The surface of thioredoxin 1 covered by this nanobody consisted mostly of loops, among them the one carrying the exposed tryptophan beside the redox-active cysteines, together with short stretches of helix and strand. The structures and binding effects described here were all computed, and none was measured.

Target sequence: MAQTLDDLIRTSELPVFIDFWADWCGPCKMVAPSVKQLASEFKGRLIVVKVNVDQQPDAAARFQVQGIPALMLFVGGQLKWRTAGAIPYQQMRQEVLKAIG

Starting nanobody: QWQLVESGGGLVQAGGSLRLSCTASGFTSPIDMMGWYRQTAGNEREWVAFILISGSTGYADSVKGRFTISRDNAKNTVYLQMNSLKPEDTAVYYCAATEDTPLYRIHWGQGTPVTVSS

Backbone model:
């Protein structure tokens, strides 16, 4: 669909939720079910993107990802929320609801 | 205070080999991932290989079959055996390590230059 992650963020009419991860990252694997649940609950209202920082190091660098898991939420091309480290599903959900409402 | 101390870089002719080493010390939690990244002038740092404390490994496509990562857990030391070197492998090679914590923050060494001449 979008040609780059940056293009998706800039042009999306829906909020964009990004999960930065890597194969070597144990806590990233613990977060993955919650990110999947978020994508399912907000289908049609939220775009969820997973970015492997080893496969796309340019993207990780542009978004200043220093530790993973890193989660970010964009609305209208603007960063509205970010966090680092594993967090519970309900915290992700609260931030998405703030952005949608 | 943590340290990552790299060695083994230098000048080598194409087709040659080098072995990089990196020793970690002063970390307060066990180190899960150790690995190598490299960077050429004007470009972003690129992933080369990782090895977990379990022994599980991963390699970038550009180095598969030529580079081998290994680890001595007793010495907290990671090695990168680089064979069949090409001029395109010329870069500063950075040791990387992450502690086994809920946030995997990458700690970086100072870098060791590798030059592969034709």
């Amino acid at each position: 669909m979008a040609q780059t992650l940056d293009d998706l963020i800039r042009t999306s009419e829906l909020p964009v939720f990004i999960d930065f991860w890597a194969d070597w990252c144990g806590p990233c694997k613990m977060v993955a079910p919650s990110v999947k649940q978020l994508a399912s609950e907000f289908k049609g209202r939220l775009i969820v993107v997973k970015v492997n920082v080893d496969q796309q190091p340019d993207a990780a660098a542009r978004f200043q990802v220093q530790g993973i898991p890193a989660l970010m939420l964009f609305v209208g091309g603007q960063l509205k929320w970010r966090t680092a480290g594993a967090i519970p599903y309900q915290q992700m959900r609260q931030e998405v609801l703030k952005a949608i409402g | 205070q943590w340290q990552l101390v790299e060695s083994g870089g230098g000048l080598v002719q194409a087709g040659g080999s080098l072995r990089l080493s990196c020793t970690a010390s002063g970390f307060t939690s066990p180190i899960d991932m150790m690995g190598w990244y490299r960077q050429t002038a004007g470009n972003e740092r690129e992933w080369v290989a990782f090895i977990l404390i379990s022994g599980s490994t991963g390699y970038a496509d550009s180095v598969k079959g030529r580079f081998t990562i290994s680890r001595d857990n007793a010495k907290n030391t990671v090695y990168l055996q680089m064979n069949s070197l090409k001029p395109e492998d010329t870069a500063v090679y950075y040791c990387a390590a992450t502690e086994d914590t809920p946030l995997y923050r990458i700690h970086w060494g100072q870098g060791t230059p590798v030059t592969v001449s034709s």

Numbering ran sequentially along each chain, with no antibody scheme applied. In the starting model, the binder's Met33, Phe50, Leu52, Thr98, Tyr104 and Ile106 gathered around target Trp24. CDR3 also lay along the target loop bearing Gly67 and Ile68, while framework residues Tyr37 and Trp47 met target Asp54. Each mutant was compared with its parent sequence, the best design up to that point.

The first mutation was isoleucine 106 to valine in CDR3, where the isoleucine rested against target Trp24. Predicted affinity stood below that of the parent sequence. The mutant could not be placed reliably on the target, but valine is a carbon shorter and may have left a gap beside the indole ring.

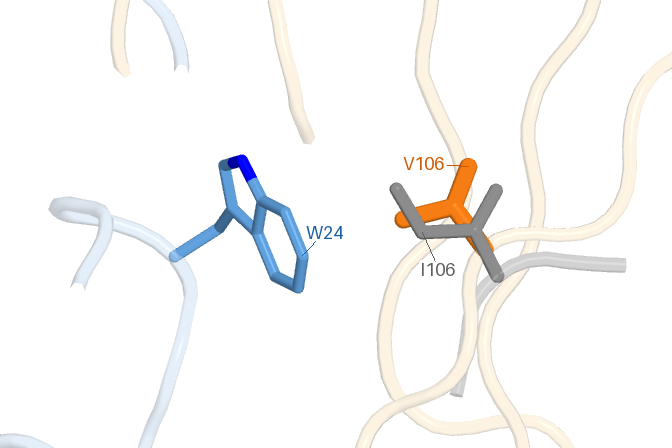
Isoleucine 106 to valine beside target Trp24, with the old side chain in gray, the new one in orange and the target residue in blue. Throughout, dashed lines are the polar contacts of just the one model drawn; the text goes by what most predictions agree on, which may be fewer bonds.

Tyrosine 104 to proline altered a CDR3 residue that touched target Trp24, Cys25 and Pro27 and shared a backbone hydrogen bond with target Ile68. The binder was expected to grip more loosely than the parent sequence. No dependable binding geometry emerged. Proline lacks an amide hydrogen and restricts the backbone, so it may have disturbed the pairing with Ile68.

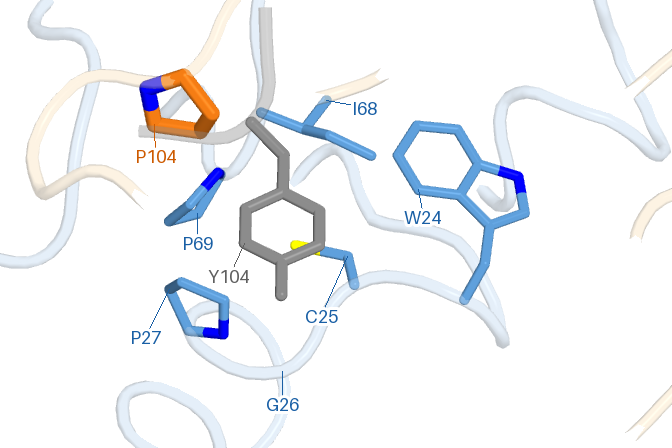
Tyrosine 104 to proline, overlaid on the earlier pose, with target Trp24 to Pro27, Ile68 and Pro69.

In CDR1, methionine 33 to tyrosine replaced another neighbor of target Trp24. This mutant's affinity was predicted to sink below that of the parent sequence. Its contacts were uncertain, though a rigid ring may have fitted poorly where flexible methionine could bend around the tryptophan.

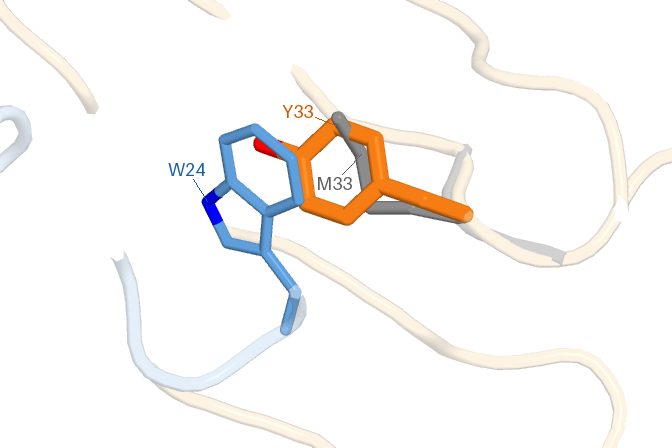
Methionine 33 to tyrosine, overlaid on the earlier pose, beside target Trp24.

Proline 102 to phenylalanine changed a CDR3 residue that only grazed target Pro27, Ile68, Pro69, Gly85 and Ala86. Computed binding went down against the parent sequence. The model gave no trustworthy position for the mutant. With so little direct contact, the proline may have served mainly to shape the loop.

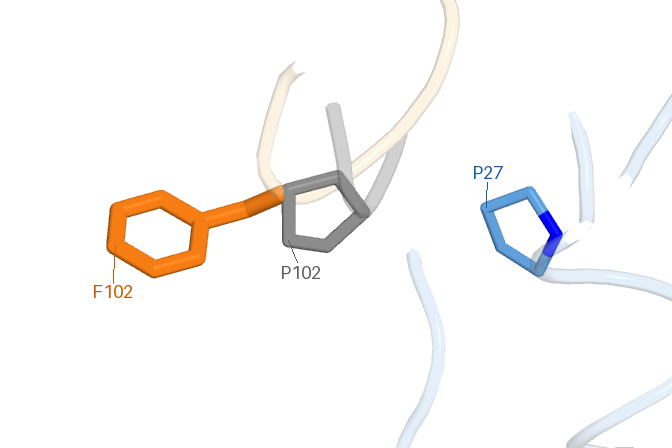
Proline 102 to phenylalanine, overlaid on the earlier pose, near target Pro27.

Leucine 52 to phenylalanine enlarged a CDR2 side chain that leaned on target Trp24. The mutant lost predicted affinity. Its arrangement on the target was unresolved, but as both residues are hydrophobic, the ring's size or flat shape was a plausible cause.

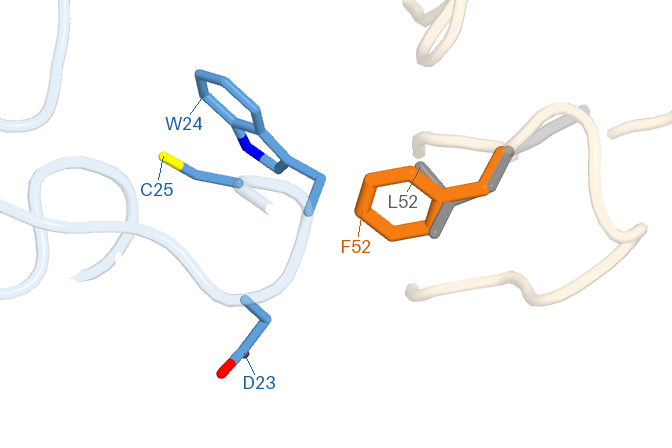
Leucine 52 to phenylalanine, overlaid on the earlier pose, with target Asp23, Trp24 and Cys25.

A double mutant combined methionine 33 to tyrosine with tyrosine 104 to glycine. Both original residues touched target Trp24, and Tyr104 also met target Cys25, Pro27 and Ile68. The modelled effect was a looser hold, with no reliable complex to inspect. The mutation at position 33 had already fared poorly alone, so any cost of losing the side chain at 104 could not be separated out.

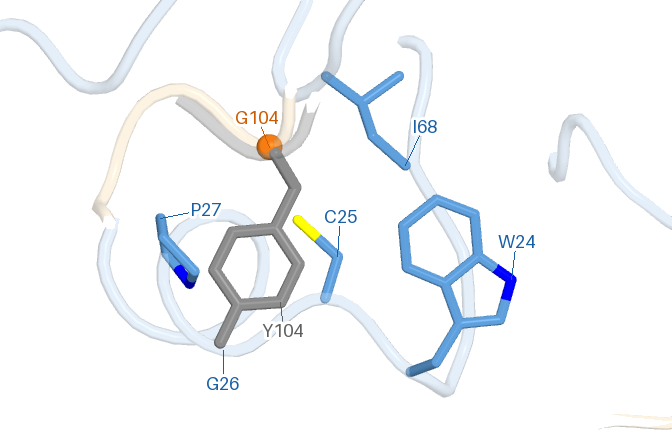
Tyrosine 104 to glycine, overlaid on the earlier pose, with target Trp24 to Pro27 and Ile68.

Methionine 33 to phenylalanine and tyrosine 104 to arginine replaced the same neighbors of target Trp24. Affinity was predicted to stand below that of the parent sequence. The new contacts could not be established. A ring at position 33 may again have been awkward, but this mutant could not assign the loss to either mutation.

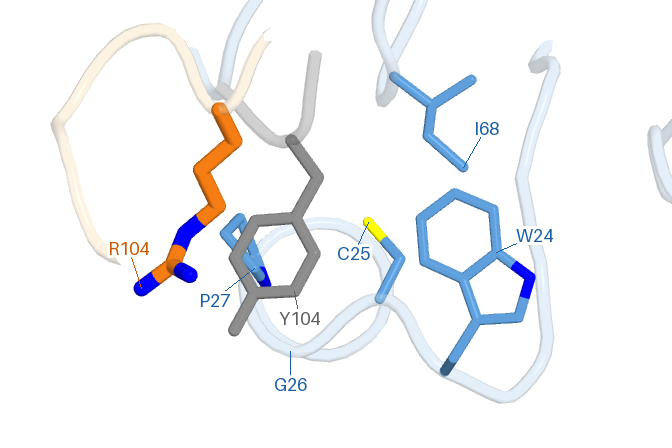
Tyrosine 104 to arginine, overlaid on the earlier pose, with target Trp24 to Pro27 and Ile68.

Tyrosine 104 to phenylalanine removed only the hydroxyl from the side chain lying against target Trp24, Cys25 and Pro27. The binder was predicted to hold the target more loosely than the parent sequence did. It had no well-defined placement, and the parent's contacts did not explain the loss, since the hydrogen bond to target Ile68 came from the backbone.

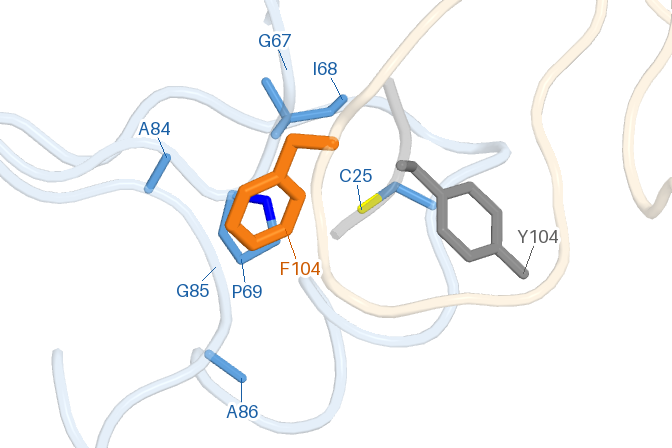
Tyrosine 104 to phenylalanine, overlaid on the earlier pose, with target Cys25, Gly67 to Pro69 and Ala84 to Ala86.

Proline 102 to glutamate put a charge where the proline had brushed target Pro27 and the adjacent loops. Computed affinity fell below that of the parent sequence, and the bound structure was uncertain. That residues as different as glutamate and phenylalanine both lost ground suggested that proline's backbone constraint mattered.

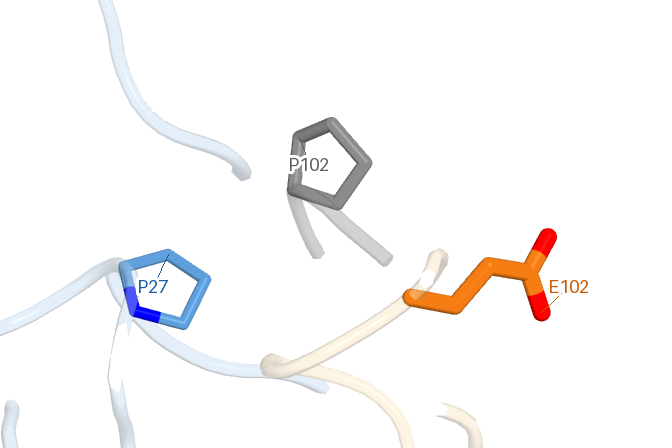
Proline 102 to glutamate, overlaid on the earlier pose, near target Pro27.

Tyrosine 104 to arginine was then made alone, replacing the ring that met target Trp24, Cys25 and Pro27. Predicted binding was down relative to the parent sequence. No convincing complex was obtained. In this parent, a flexible, charged side chain may have been unable to make up for the ring's packing.

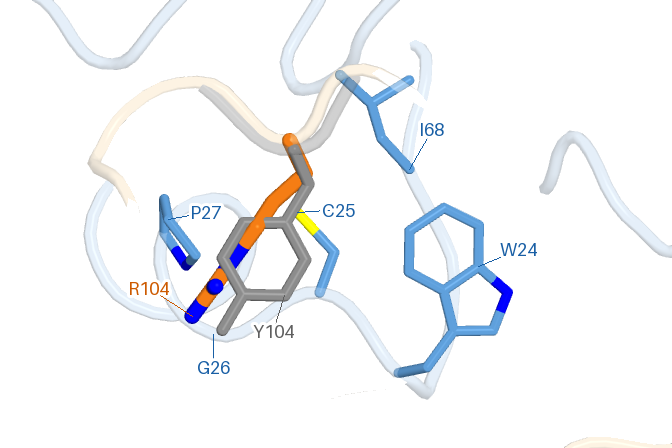
Tyrosine 104 to arginine, superimposed on the earlier pose, beside target Trp24 to Pro27 and Ile68.

Aspartate 32 to leucine was paired with tyrosine 104 to leucine. The CDR1 aspartate had no consistent contact with the target, whereas the tyrosine lay on target Trp24, Cys25 and Pro27. The mutant was predicted to lose affinity, and its contacts remained unclear. The result resembled the earlier losses at position 104, although an indirect effect through CDR1 was also possible.

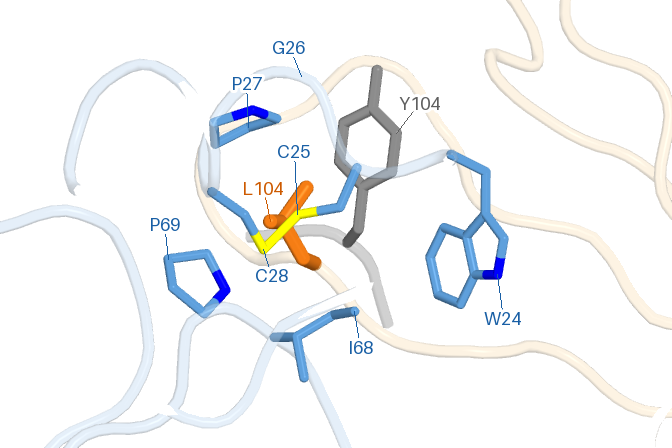
Tyrosine 104 to leucine, overlaid on the earlier pose, with target Trp24 to Cys28, Ile68 and Pro69.

Tyrosine 104 to threonine and isoleucine 106 to leucine together changed CDR3 residues that both touched target Trp24. The computed hold was looser, so the starting nanobody remained the parent sequence. The mutant's geometry was not dependable. Threonine may have been too short to cover the tyrosine's patch, but the pair did not reveal what either mutation did alone.

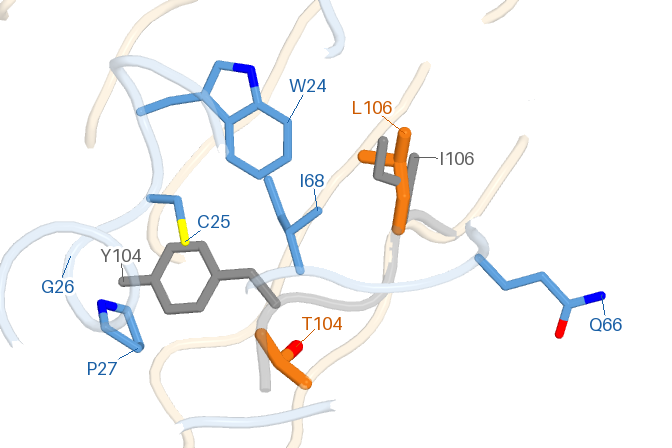
Tyrosine 104 to threonine and isoleucine 106 to leucine, overlaid on the earlier pose, with target Trp24 to Pro27, Gln66 and Ile68.

Isoleucine 106 to leucine, by itself, moved the branch point of a side chain resting on target Trp24. Predicted affinity stood far above that of the parent sequence, and the mutation was carried forward. Leu106 touched the same tryptophan. Because the two residues are isomers, shape was the likely reason: branching farther from the backbone may have suited the indole better than the branching of isoleucine or valine. The result also pointed to Thr104 as the liability in the preceding pair.

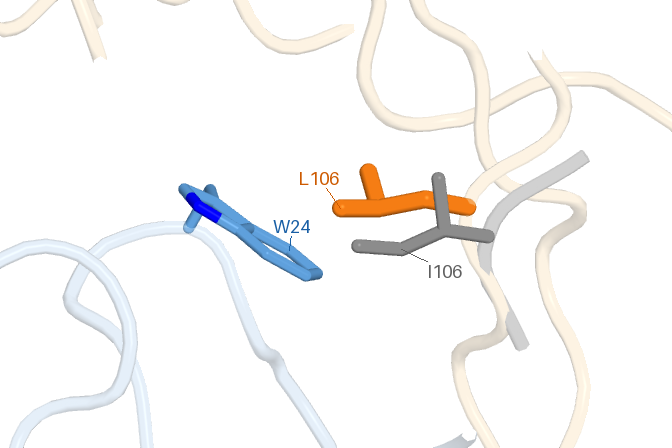
Isoleucine 106 to leucine beside target Trp24.

In the new parent sequence, leucine 106 to tyrosine exchanged that aliphatic contact with target Trp24 for an aromatic residue. The binder was expected to grip far more loosely. The tyrosine's contacts could not be assigned with confidence, but its bulk or its polar tip may have been hard to accommodate beside the tryptophan.

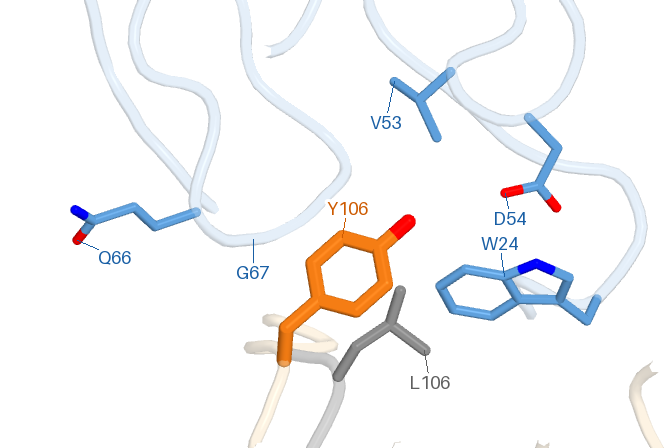
Leucine 106 to tyrosine with target Trp24, Val53, Asp54, Gln66 and Gly67.

Leucine 103 to isoleucine reshaped a CDR3 side chain lying across target Gly67, Ile68, Ala84 and Gly85. Affinity was predicted to rise above that of the parent sequence, and Ile103 was kept alongside Leu106. The isoleucine still met Gly67, Ala84 and Gly85 but no longer Ile68, and a hydrogen bond that the parent made from binder Tyr37 to target Trp24 disappeared. These contacts did not explain the gain. Possibly the beta-branched residue steadied an extended backbone next to position 104.

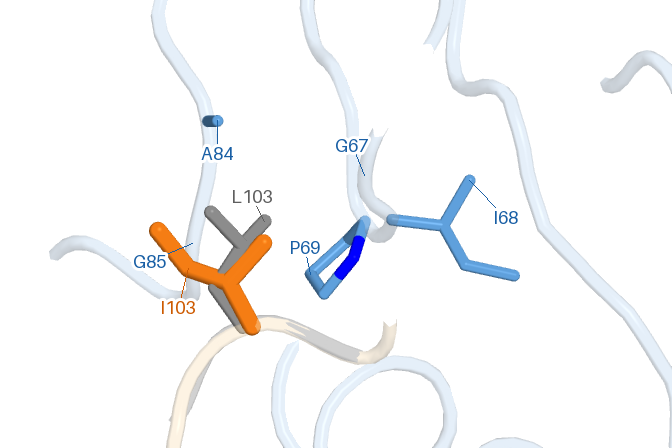
Leucine 103 to isoleucine with target Gly67, Ile68, Pro69, Ala84 and Gly85.

Leucine 106 to alanine cut a side chain touching target Trp24 back to a methyl group. Modelled binding was far down against the parent sequence, and no reliable placement was found. Alanine probably could not reach the indole. Together with valine, isoleucine and tyrosine, it suggested a site selective for both size and shape.

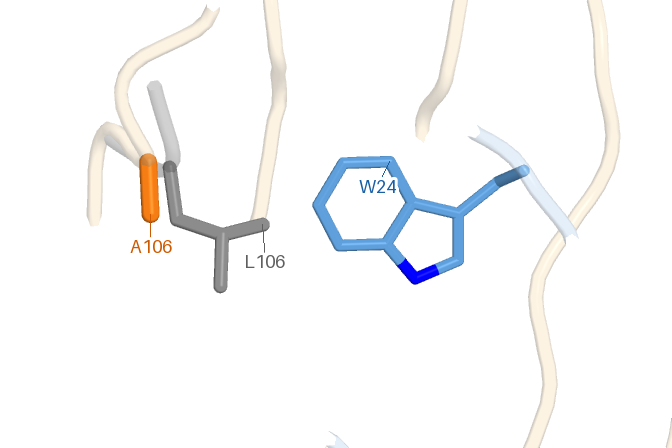
Leucine 106 to alanine, overlaid on the earlier pose, beside target Trp24.

Methionine 33 to tyrosine was repeated in the parent sequence carrying Ile103 and Leu106, where the methionine still touched target Trp24. The mutant lost a great deal of predicted affinity. Its bound geometry was again uncertain. Losses in both backgrounds suggested that the position itself was ill suited to a large, stiff ring.

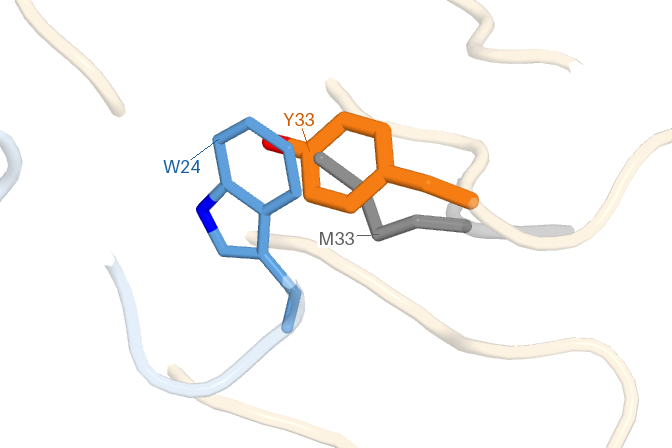
Methionine 33 to tyrosine beside target Trp24.

Leucine 52 to valine was combined with arginine 105 to glutamine. The leucine lay against target Trp24, while the CDR3 arginine only skimmed target Gln66 and Gly67. The predicted hold was far looser than that of the parent sequence. Val52 still touched Trp24 and Gln105 settled against Gln66, so the contacts offered no clear explanation. Thinner packing by valine or loss of the arginine's charge could have contributed, but neither mutation was tested alone.

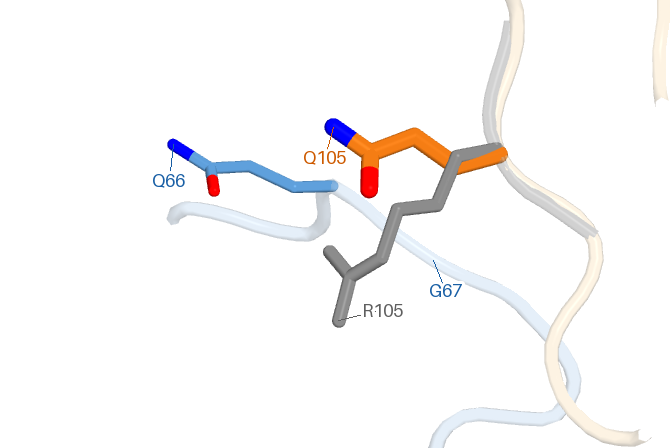
Arginine 105 to glutamine with target Gln66 and Gly67.

Glycine 58 to lysine was combined with tyrosine 104 to arginine. The CDR2 glycine had no lasting target contact, while the tyrosine touched target Trp24, Cys25 and Pro27 and paired with the backbone of target Ile68. Predicted affinity stood above that of the parent sequence, and both mutations were kept. Lys58 lay against target Asp23 and formed a salt bridge with it. Arg104 gave up Trp24 but retained Cys25, Pro27 and the backbone hydrogen bond. Since arginine alone had been unfavorable in the starting nanobody, the salt bridge was a plausible source of the gain. However, Lys58 was never tested alone, and Ile103 and Leu106 may have changed how arginine was tolerated.

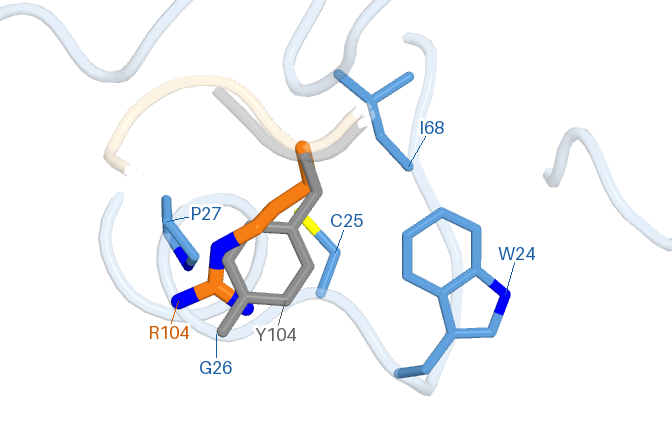
Tyrosine 104 to arginine with target Trp24 to Pro27 and Ile68.

The best design overall carried glycine 58 to lysine, leucine 103 to isoleucine, tyrosine 104 to arginine and isoleucine 106 to leucine. Its predicted binding ranked far above that of the starting nanobody, and its interface was modelled with confidence.

Final nanobody: QWQLVESGGGLVQAGGSLRLSCTASGFTSPIDMMGWYRQTAGNEREWVAFILISGSTKYADSVKGRFTISRDNAKNTVYLQMNSLKPEDTAVYYCAATEDTPIRRLHWGQGTPVTVSS

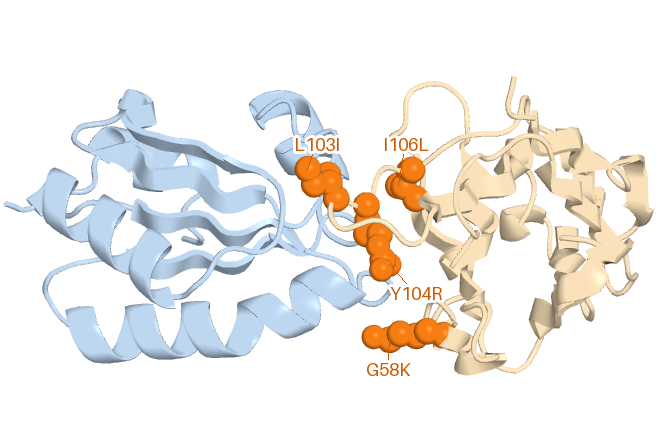
The whole final complex, with the target in pale blue, the binder in pale orange and the side chains that differ from the start as orange spheres.

The predictions favored a binder that fitted closely around target Trp24, using Met33, Phe50, Leu52, Thr98 and Leu106. Leucine at binder position 106 was the clearest preference, with flexible methionine favored at 33 and leucine at 52. In CDR3, they favored proline at 102, isoleucine at 103 against target Gly67 and Ala84, and a residue at 104 that covered target Cys25 and Pro27 while keeping the backbone bond to target Ile68. Tyrosine did that best in the starting nanobody, and arginine was favored only in the company of Lys58, Ile103 and Leu106. Along the target's acidic edge, the best design offered lysine to Asp23 and kept framework Tyr37 and Trp47 against Asp54, although the framework was never varied.

The predictions argued against aromatic replacements at binder positions 33, 52 and 106, small or beta-branched residues at 106, removal of Pro102, and proline or short side chains at 104. Around the target's tryptophan, they favored medium-sized aliphatic side chains of matching shape over added bulk.